User: How does a nanobody grip a largely helical surface where charged side chains sit beside greasy ones? The target is a VapC family toxin from a type II toxin-antitoxin system of Aquificota.

Target sequence: MKVLDTSVVFRLFDENAEHDLKEEIKQILFNERIFIPCEVIVELSYLLRTRLKKSKPEVVEIVSWLFLRENVELEPECLSALSLWKNSTLDKLVDALIIVKSKKRNCLLVTLDEEMFKVYSEI

Starting nanobody: QVQLVESGGGLVQAGGSLRLSCAASGFTIDVYITYWYRQAPGKEREWVAAISSSGGSTEYADSVKGRFTISRDNAKNTVYLQMNSLKPEDTAVYYCYVRDDDRYWGQGTQVTVSA

Co-folded model of the target and the binder:
Amino acid sequence: MKVLDTSVVFRLFDENAEHDLKEEIKQILFNERIFIPCEVIVELSYLLRTRLKKSKPEVVEIVSWLFLRENVELEPECLSALSLWKNSTLDKLVDALIIVKSKKRNCLLVTLDEEMFKVYSEI
Amino acid sequence: QVQLVESGGGLVQAGGSLRLSCAASGFTIDVYITYWYRQAPGKEREWVAAISSSGGSTEYADSVKGRFTISRDNAKNTVYLQMNSLKPEDTAVYYCYVRDDDRYWGQGTQVTVSA
């Protein structure tokens, strides 16, 4: 099993990346058992939003495509965080992940972010 | 409570068509990858098709490619499998599956294709 980091995964969507490199990464993604950490998905979402100007629904679709084959493994909280993020006013996926992890551990969230507090309290 | 309910199965002659539905309740399906699996008697469950959260990306098992089409209607909270040019080998129980932390499976719907 291989772990893909952000530098590898993001190259699939980078217009300036060489064709041969993209094909090599696609071969790994499609033909091998791989794991993509939640941290990579968080960083990918930031890059897609800021550099490629993708909307939240577009980012969720891109991540959905990465996991379309069951040979690609992810951490459980990541899908829950994407769902919360898409369906809320939260700007950053990392904030949704913090909320999901807090709820899963039955922890009280301490935050100075009013939007995080509101979203945490509603769920 | 979270539920996935398949419908649309039945008996059909070879060369015929069926459309399966997977209706979700207790959650919104529009952020999840949804799959169809099937299981013939005495065989292991096998993957048939997958659809991304918006429906923009789809994948198919080689055995059904060109004959089956997966689609979704997120406003109706439902995923579909259109099955054309059916063969006796397609006879199985068809399951809807949503990839989430808890991995939700439907009850299954029987498809029987007679020669």
């Amino acid at each position: 099993m291989k772990v893909l980091d952000t530098s590898v995964v993001f190259r699939l969507f980078d217009e300036n990346a060489e064709h041969d490199l993209k094909e090599e990464i696609k071969q790994i993604l499609f033909n091998e058992r791989i794991f993509i950490p939640c941290e990579v998905i968080v960083e990918l979402s930031y890059l897609l939003r800021t550099r490629l100007k993708k909307s939240k629904p577009e980012v969720v679709e891109i991540v959905s495509w990465l996991f379309l084959r069951e040979n690609v493994e992810l951490e459980p909280e990541c899908l829950s965080a994407l769902s919360l993020w898409k369906n809320s006013t939260l700007d950053k996926l990392v904030d949704a992940l913090i909320i999901v992890k807090s709820k899963k551990r039955n922890c009280l969230l301490v935050t100075l972010d009013e939007e995080m507090f509101k979203v945490y309290s509603e769920i | 409570q979270v539920q996935l309910v398949e419908s649309g199965g039945g008996l059909v002659q070879a060369g015929g068509s069926l459309r399966l539905s997977c209706a979700a309740s207790g959650f919104t399906i529009d952020v999840y990858i949804t799959y169809w699996y099937r299981q013939a008697p005495g065989k292991e469950r096998e993957w048939v098709a997958a659809i991304s959260s918006s429906g923009g990306s789809t994948e198919y098992a080689d055995s059904v490619k060109g004959r089956f089409t997966i689609s979704r209607d997120n406003a109706k909270n439902t995923v579909y499998l259109q099955m054309n040019s059916l063969k006796p080998e397609d006879t199985a129980v068809y399951y809807c599956y949503v990839r989430d932390d808890d991995r939700y499976w439907g009850q299954g719907t029987q498809v029987t294709v007679s020669a």

Expert: It has to cover the nonpolar groups while giving partners to the polar groups it takes out of water. Here that means a helix bearing the target's Glu61, Ser64 and Leu68, the loop around Glu70, and another helix bearing Lys86. All structures and outcomes here are computed, with no measured affinity behind them. Numbering is sequential along each chain, not by an antibody scheme.

User: The first round changes the binder with S57R. Ser57, in CDR2, lies against the target's Trp65 and hydrogen-bonds to Glu61 through its backbone. What happens to engagement?

Expert: It is predicted to be far weaker, and no reliable pose emerges. Arginine could in principle pair with Glu61, but may be too long for this spot.

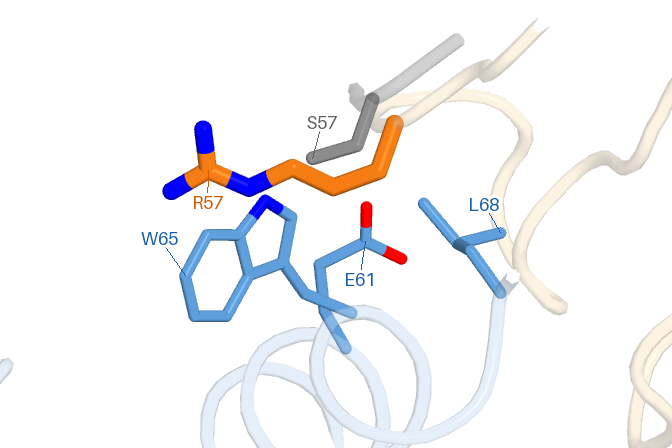
S57R near the target's Glu61, Trp65 and Leu68, with the old side chain gray, the new one orange and target residues blue. These views use one predicted model apiece and draw its polar contacts as dashes; the discussion ignores those that don't recur across predictions.

User: In CDR1, Val31 rests on the target's Ser83 and Lys86. Is V31I better, worse or a tie?

Expert: Worse, by prediction, with the placement left uncertain. Even one extra carbon may crowd that helix.

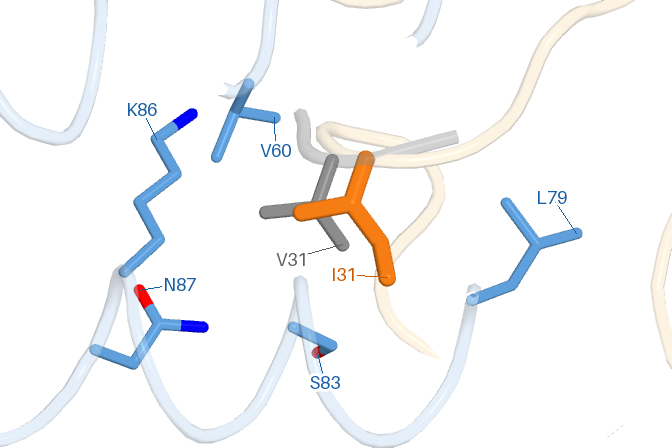
V31I near the target's Val60, Ser83 and Lys86.

User: S57M puts an uncharged chain where serine meets the target's Glu61 and Trp65. Harmful or helpful?

Expert: Very harmful, the predictions suggest, and the complex is unresolved. Since arginine and methionine both fare badly, size is a likelier cause than charge.

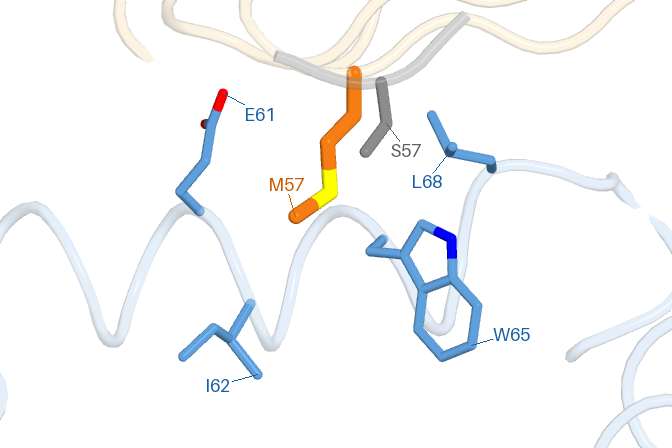
S57M beside the target's Glu61, Trp65 and Leu68.

User: Ser53, in CDR2, hydrogen-bonds to the target's Glu61 and, through its backbone, to Ser64. How would you classify S53R?

Expert: Strongly detrimental to predicted affinity, with no trustworthy pose. A short hydroxyl can bond at close range, where arginine probably cannot fit.

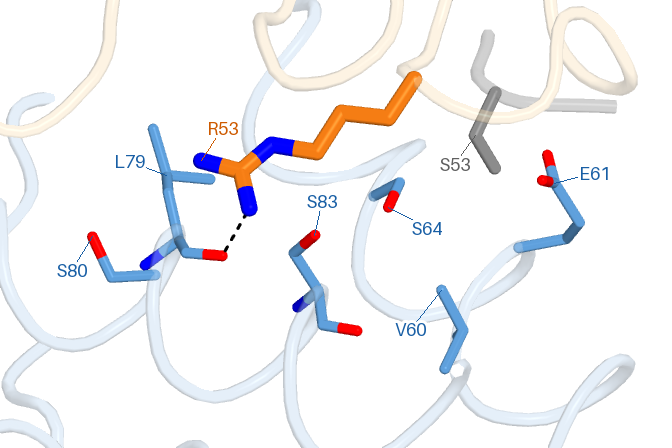
S53R among the target's Val60, Glu61 and Ser64.

User: Arg99, in CDR3, lies against the target's Glu70 and bonds to the backbone of Phe67, Arg69 and Val72. What follows from R99Y?

Expert: Much weaker engagement is expected, and the binder finds no clear position. Arginine can donate hydrogen bonds to several backbone carbonyls at once, which tyrosine cannot match.

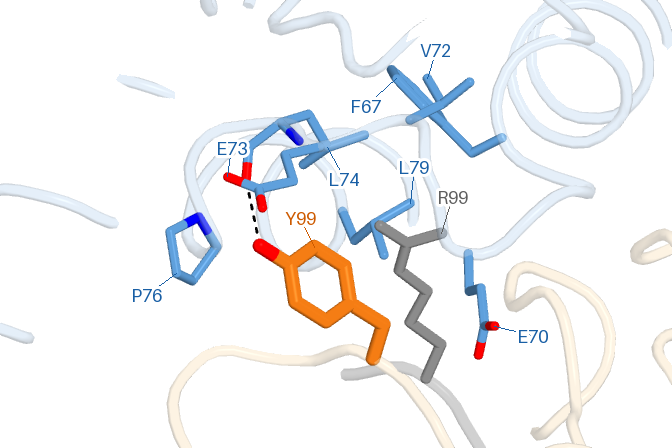
R99Y near the target's Phe67, Glu70 and Val72.

User: Ala50, in CDR2, touches the target's Leu68. How would you tag A50Y?

Expert: Worse in the modelling, without a dependable pose. Leu68 presumably fills the space above the methyl already, leaving little room for a ring.

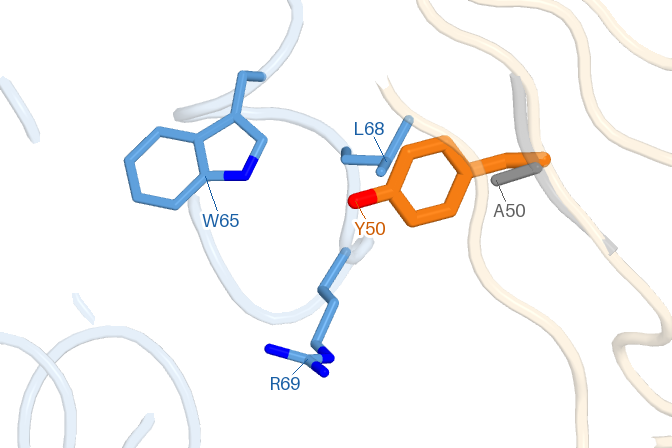
A50Y laid onto the earlier design's pose, with the target's Trp65, Leu68 and Arg69.

User: Ser52, in CDR2, hydrogen-bonds to the target's Glu61. Does S52A help or harm?

Expert: It is predicted to harm greatly, and no convincing complex forms. Only the hydroxyl is removed, so its bond to the carboxylate probably matters a great deal.

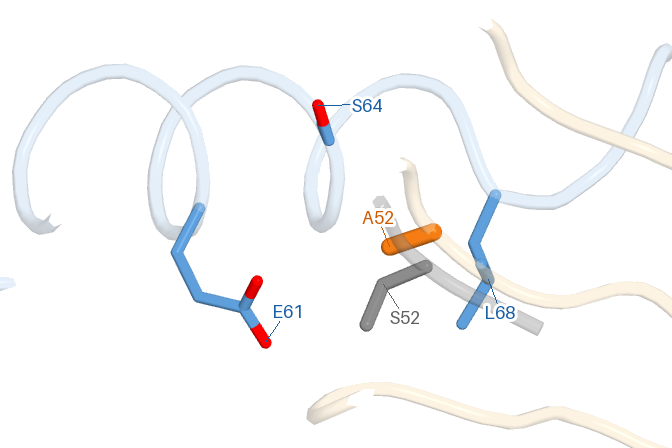
S52A beside the target's Glu61, Ser64 and Leu68.

User: Asp100, in CDR3, only grazes the target's Leu79 and Ser80. Is D100Q enhancing, neutral or detrimental?

Expert: About neutral for predicted affinity. Glutamine just brushes Leu79, and the binder's Ser57 loses touch with Trp65. This position seems too peripheral for its charge to matter much. The starting nanobody remains the best design so far.

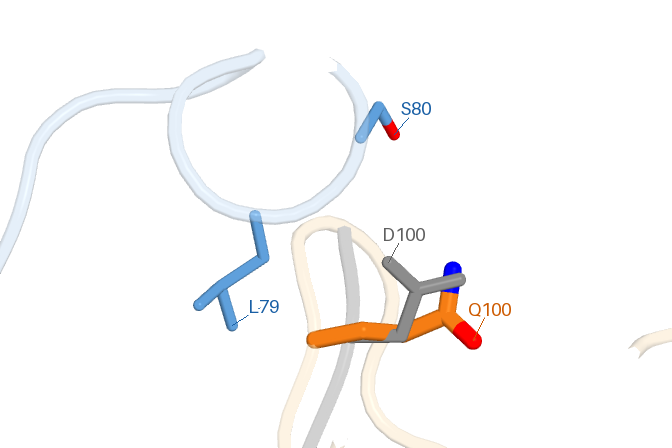
D100Q near the target's Leu79 and Ser80.

User: Ile33, in CDR1, sits against the target's Ser64, Phe67 and Leu68. What do you predict for I33V?

Expert: Probably stronger engagement, so this becomes the best design so far. Valine keeps Ser64 and Leu68 but gives up Phe67. The binder's Ser53 gains a side-chain hydrogen bond to Ser64 and Arg99 gains one to Glu70's backbone, while Ser57 leaves Trp65. The smaller side chain may let its polar neighbors settle closer.

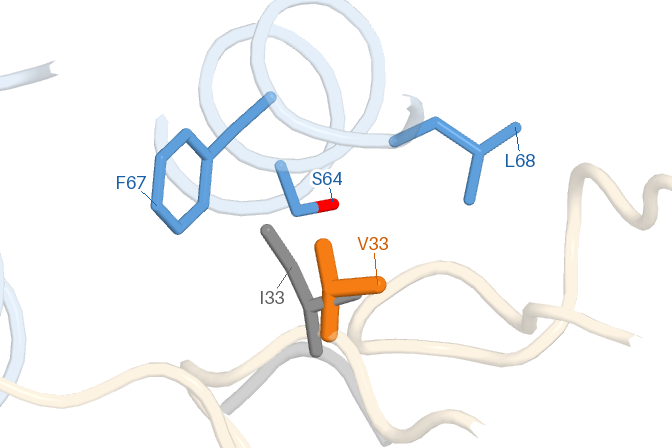
I33V against the target's Ser64, Phe67 and Leu68.

User: The next round adds T34M to that design. The binder's Thr34 has no lasting contact with the target. Better, worse or tie?

Expert: Better, as computed, and the best design so far now carries both changes. Methionine makes no stable contact either, and the binder's Asp30 loses a backbone hydrogen bond to Lys86, so contacts do not explain the gain. Position 34 usually faces a nanobody's core, where methionine might support CDR1.

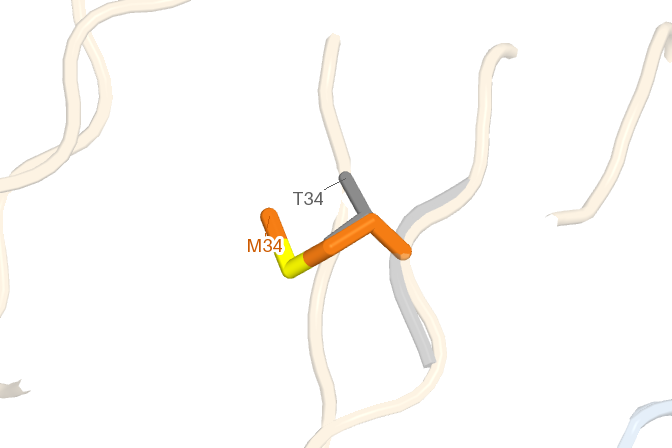
T34M, with no target residue close enough to be drawn.

User: Asp30, in CDR1, forms a salt bridge with the target's Lys86. Is D30P harmful or helpful?

Expert: Very harmful, going by the prediction. Proline merely skims Ser83 and Asn87. The binder's Tyr32, Trp47 and Asp100 pick up contacts, but Tyr35 loses its hold on Leu68 and Glu70, and Arg99 its bond to Arg69. Losing the charge pair, stiffening the loop, or both may shift the binder.

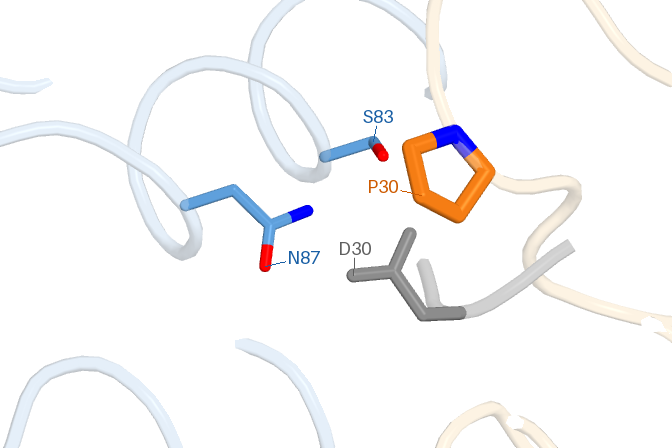
D30P near the target's Ser83 and Asn87, with the old binder laid onto the new pose.

User: The binder's Arg99 now bonds to the backbone of the target's Phe67, Arg69, Glu70 and Val72. How does R99I classify?

Expert: Severely detrimental to modelled affinity. Isoleucine makes only glancing contact with Leu79, and the binder's Tyr35 again lets go of Leu68 and Glu70. As with tyrosine, the likely problem is carbonyls deprived of arginine's donors.

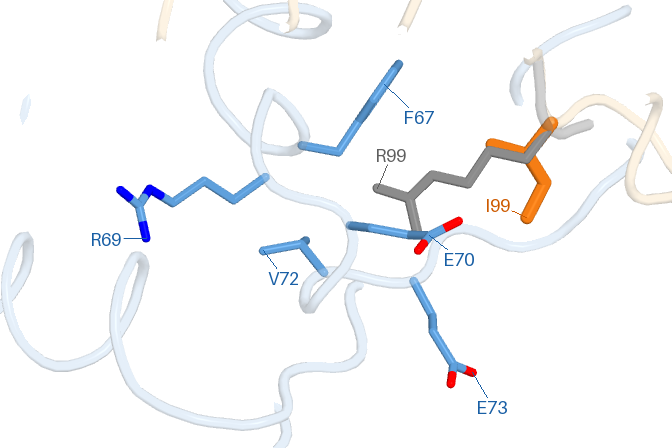
R99I by the target's Phe67, Arg69, Glu70 and Val72.

User: The binder's Val33 contacts the target's Ser64 and Leu68. What would V33L do to engagement?

Expert: Probably weaken it sharply, and no pose is credible. Leucine is the same size as the original isoleucine but branches farther out, so shape seems to matter as well as bulk.

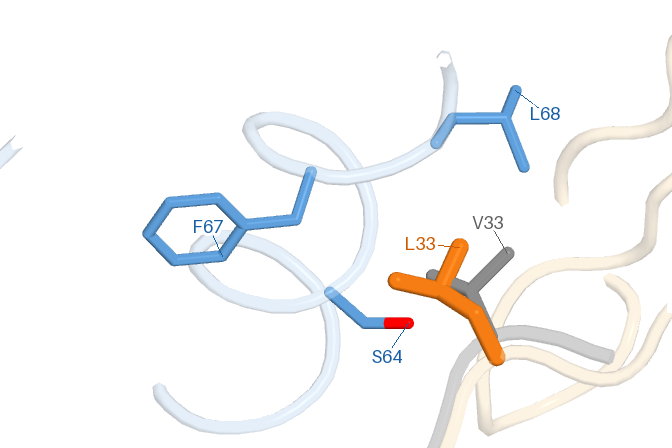
V33L facing the target's Ser64, Phe67 and Leu68.

User: And how would you tag V33T, which gives that same valine a hydroxyl in place of a methyl?

Expert: A predicted tie, so valine stays. Threonine keeps Leu68 and hydrogen-bonds to Ser64's backbone. The binder's Asp100 and Asp101 gain contacts, while Tyr35 loses Leu68 and Glu70, and Gly56 loses Glu61. A compact, beta-branched shape appears to count for more than polarity.

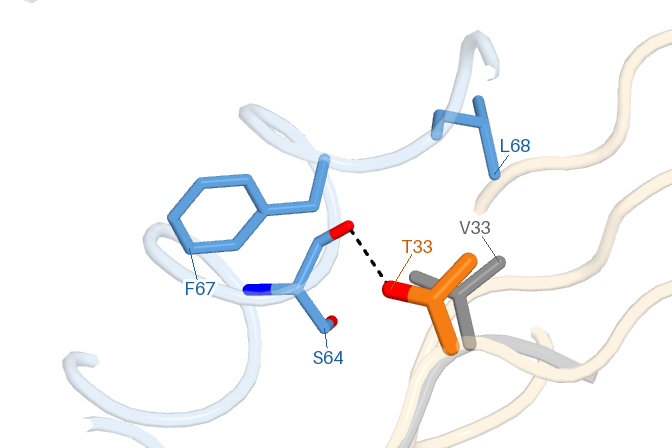
V33T facing the target's Ser64, Phe67 and Leu68.

User: Arg103, in CDR3, scarcely reaches the target's Glu70. Does R103Y help or harm?

Expert: It harms, according to the prediction. Tyrosine makes no sustained contact. So little is lost that contacts hardly explain this, though a positive charge may be useful near the target's Glu70 and Glu73.

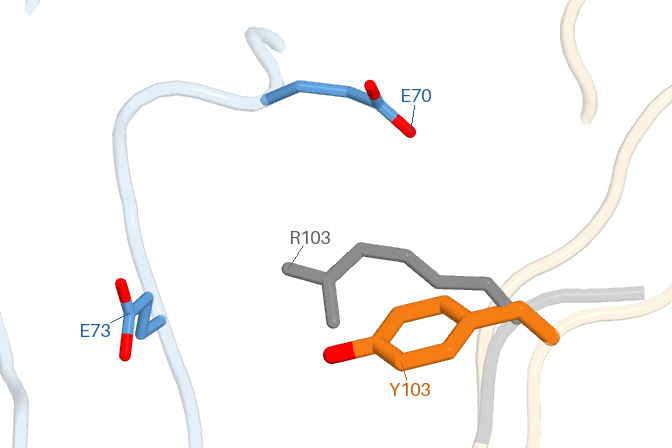
R103Y near the target's Glu70 and Glu73.

User: Tyr97, in CDR3, lies against the target's Glu70 and hydrogen-bonds to it. Is Y97K enhancing, neutral or detrimental?

Expert: Detrimental to predicted affinity. Lysine never settles on the target. The binder's Tyr35 trades its backbone partner Phe67 for Glu70, and Asp101 loses its bond to Glu77's backbone. A rigid ring probably places a donor better than a flexible chain does, even a positively charged one.

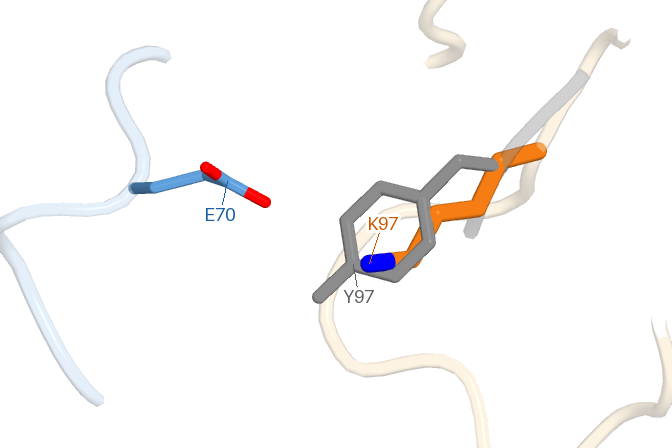
Y97K beside the target's Glu70.

User: Which design comes out best overall?

Expert: The one carrying I33V and T34M, which is predicted to be far better than the start and has a confidently modelled interface.

Final sequence: QVQLVESGGGLVQAGGSLRLSCAASGFTIDVYVMYWYRQAPGKEREWVAAISSSGGSTEYADSVKGRFTISRDNAKNTVYLQMNSLKPEDTAVYYCYVRDDDRYWGQGTQVTVSA

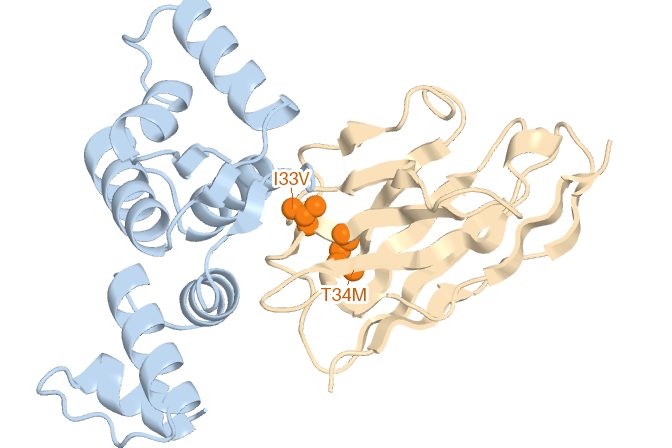
The final complex, with the target pale blue, the binder pale orange and the side chains that differ from the start as orange spheres.

User: So what does this target want from a binder?

Expert: The predictions favor well-placed hydrogen bonds around a tightly fitted nonpolar patch. The target's Glu61 is met by the binder's serines at 52, 53 and 54 and by CDR2's backbone. Its Glu70 loop takes Arg99 for the backbone carbonyls, supported by tyrosines at 35, 37 and 97. Its Leu68 suits alanine at 50 and a small beta-branched residue at 33, either valine or threonine.

Around the edge, the binder's Asp30, Glu59 and Asp101 pair with the target's Lys86, Arg69 and Lys104. Methionine at 34 and arginine at 103 are favored for less clear reasons, while position 100 tolerates glutamine.

The predictions argue against extra bulk at binder positions 31, 50, 53 and 57, leucine at 33, proline at 30, and giving up the donors of Ser52, Tyr97 or Arg99.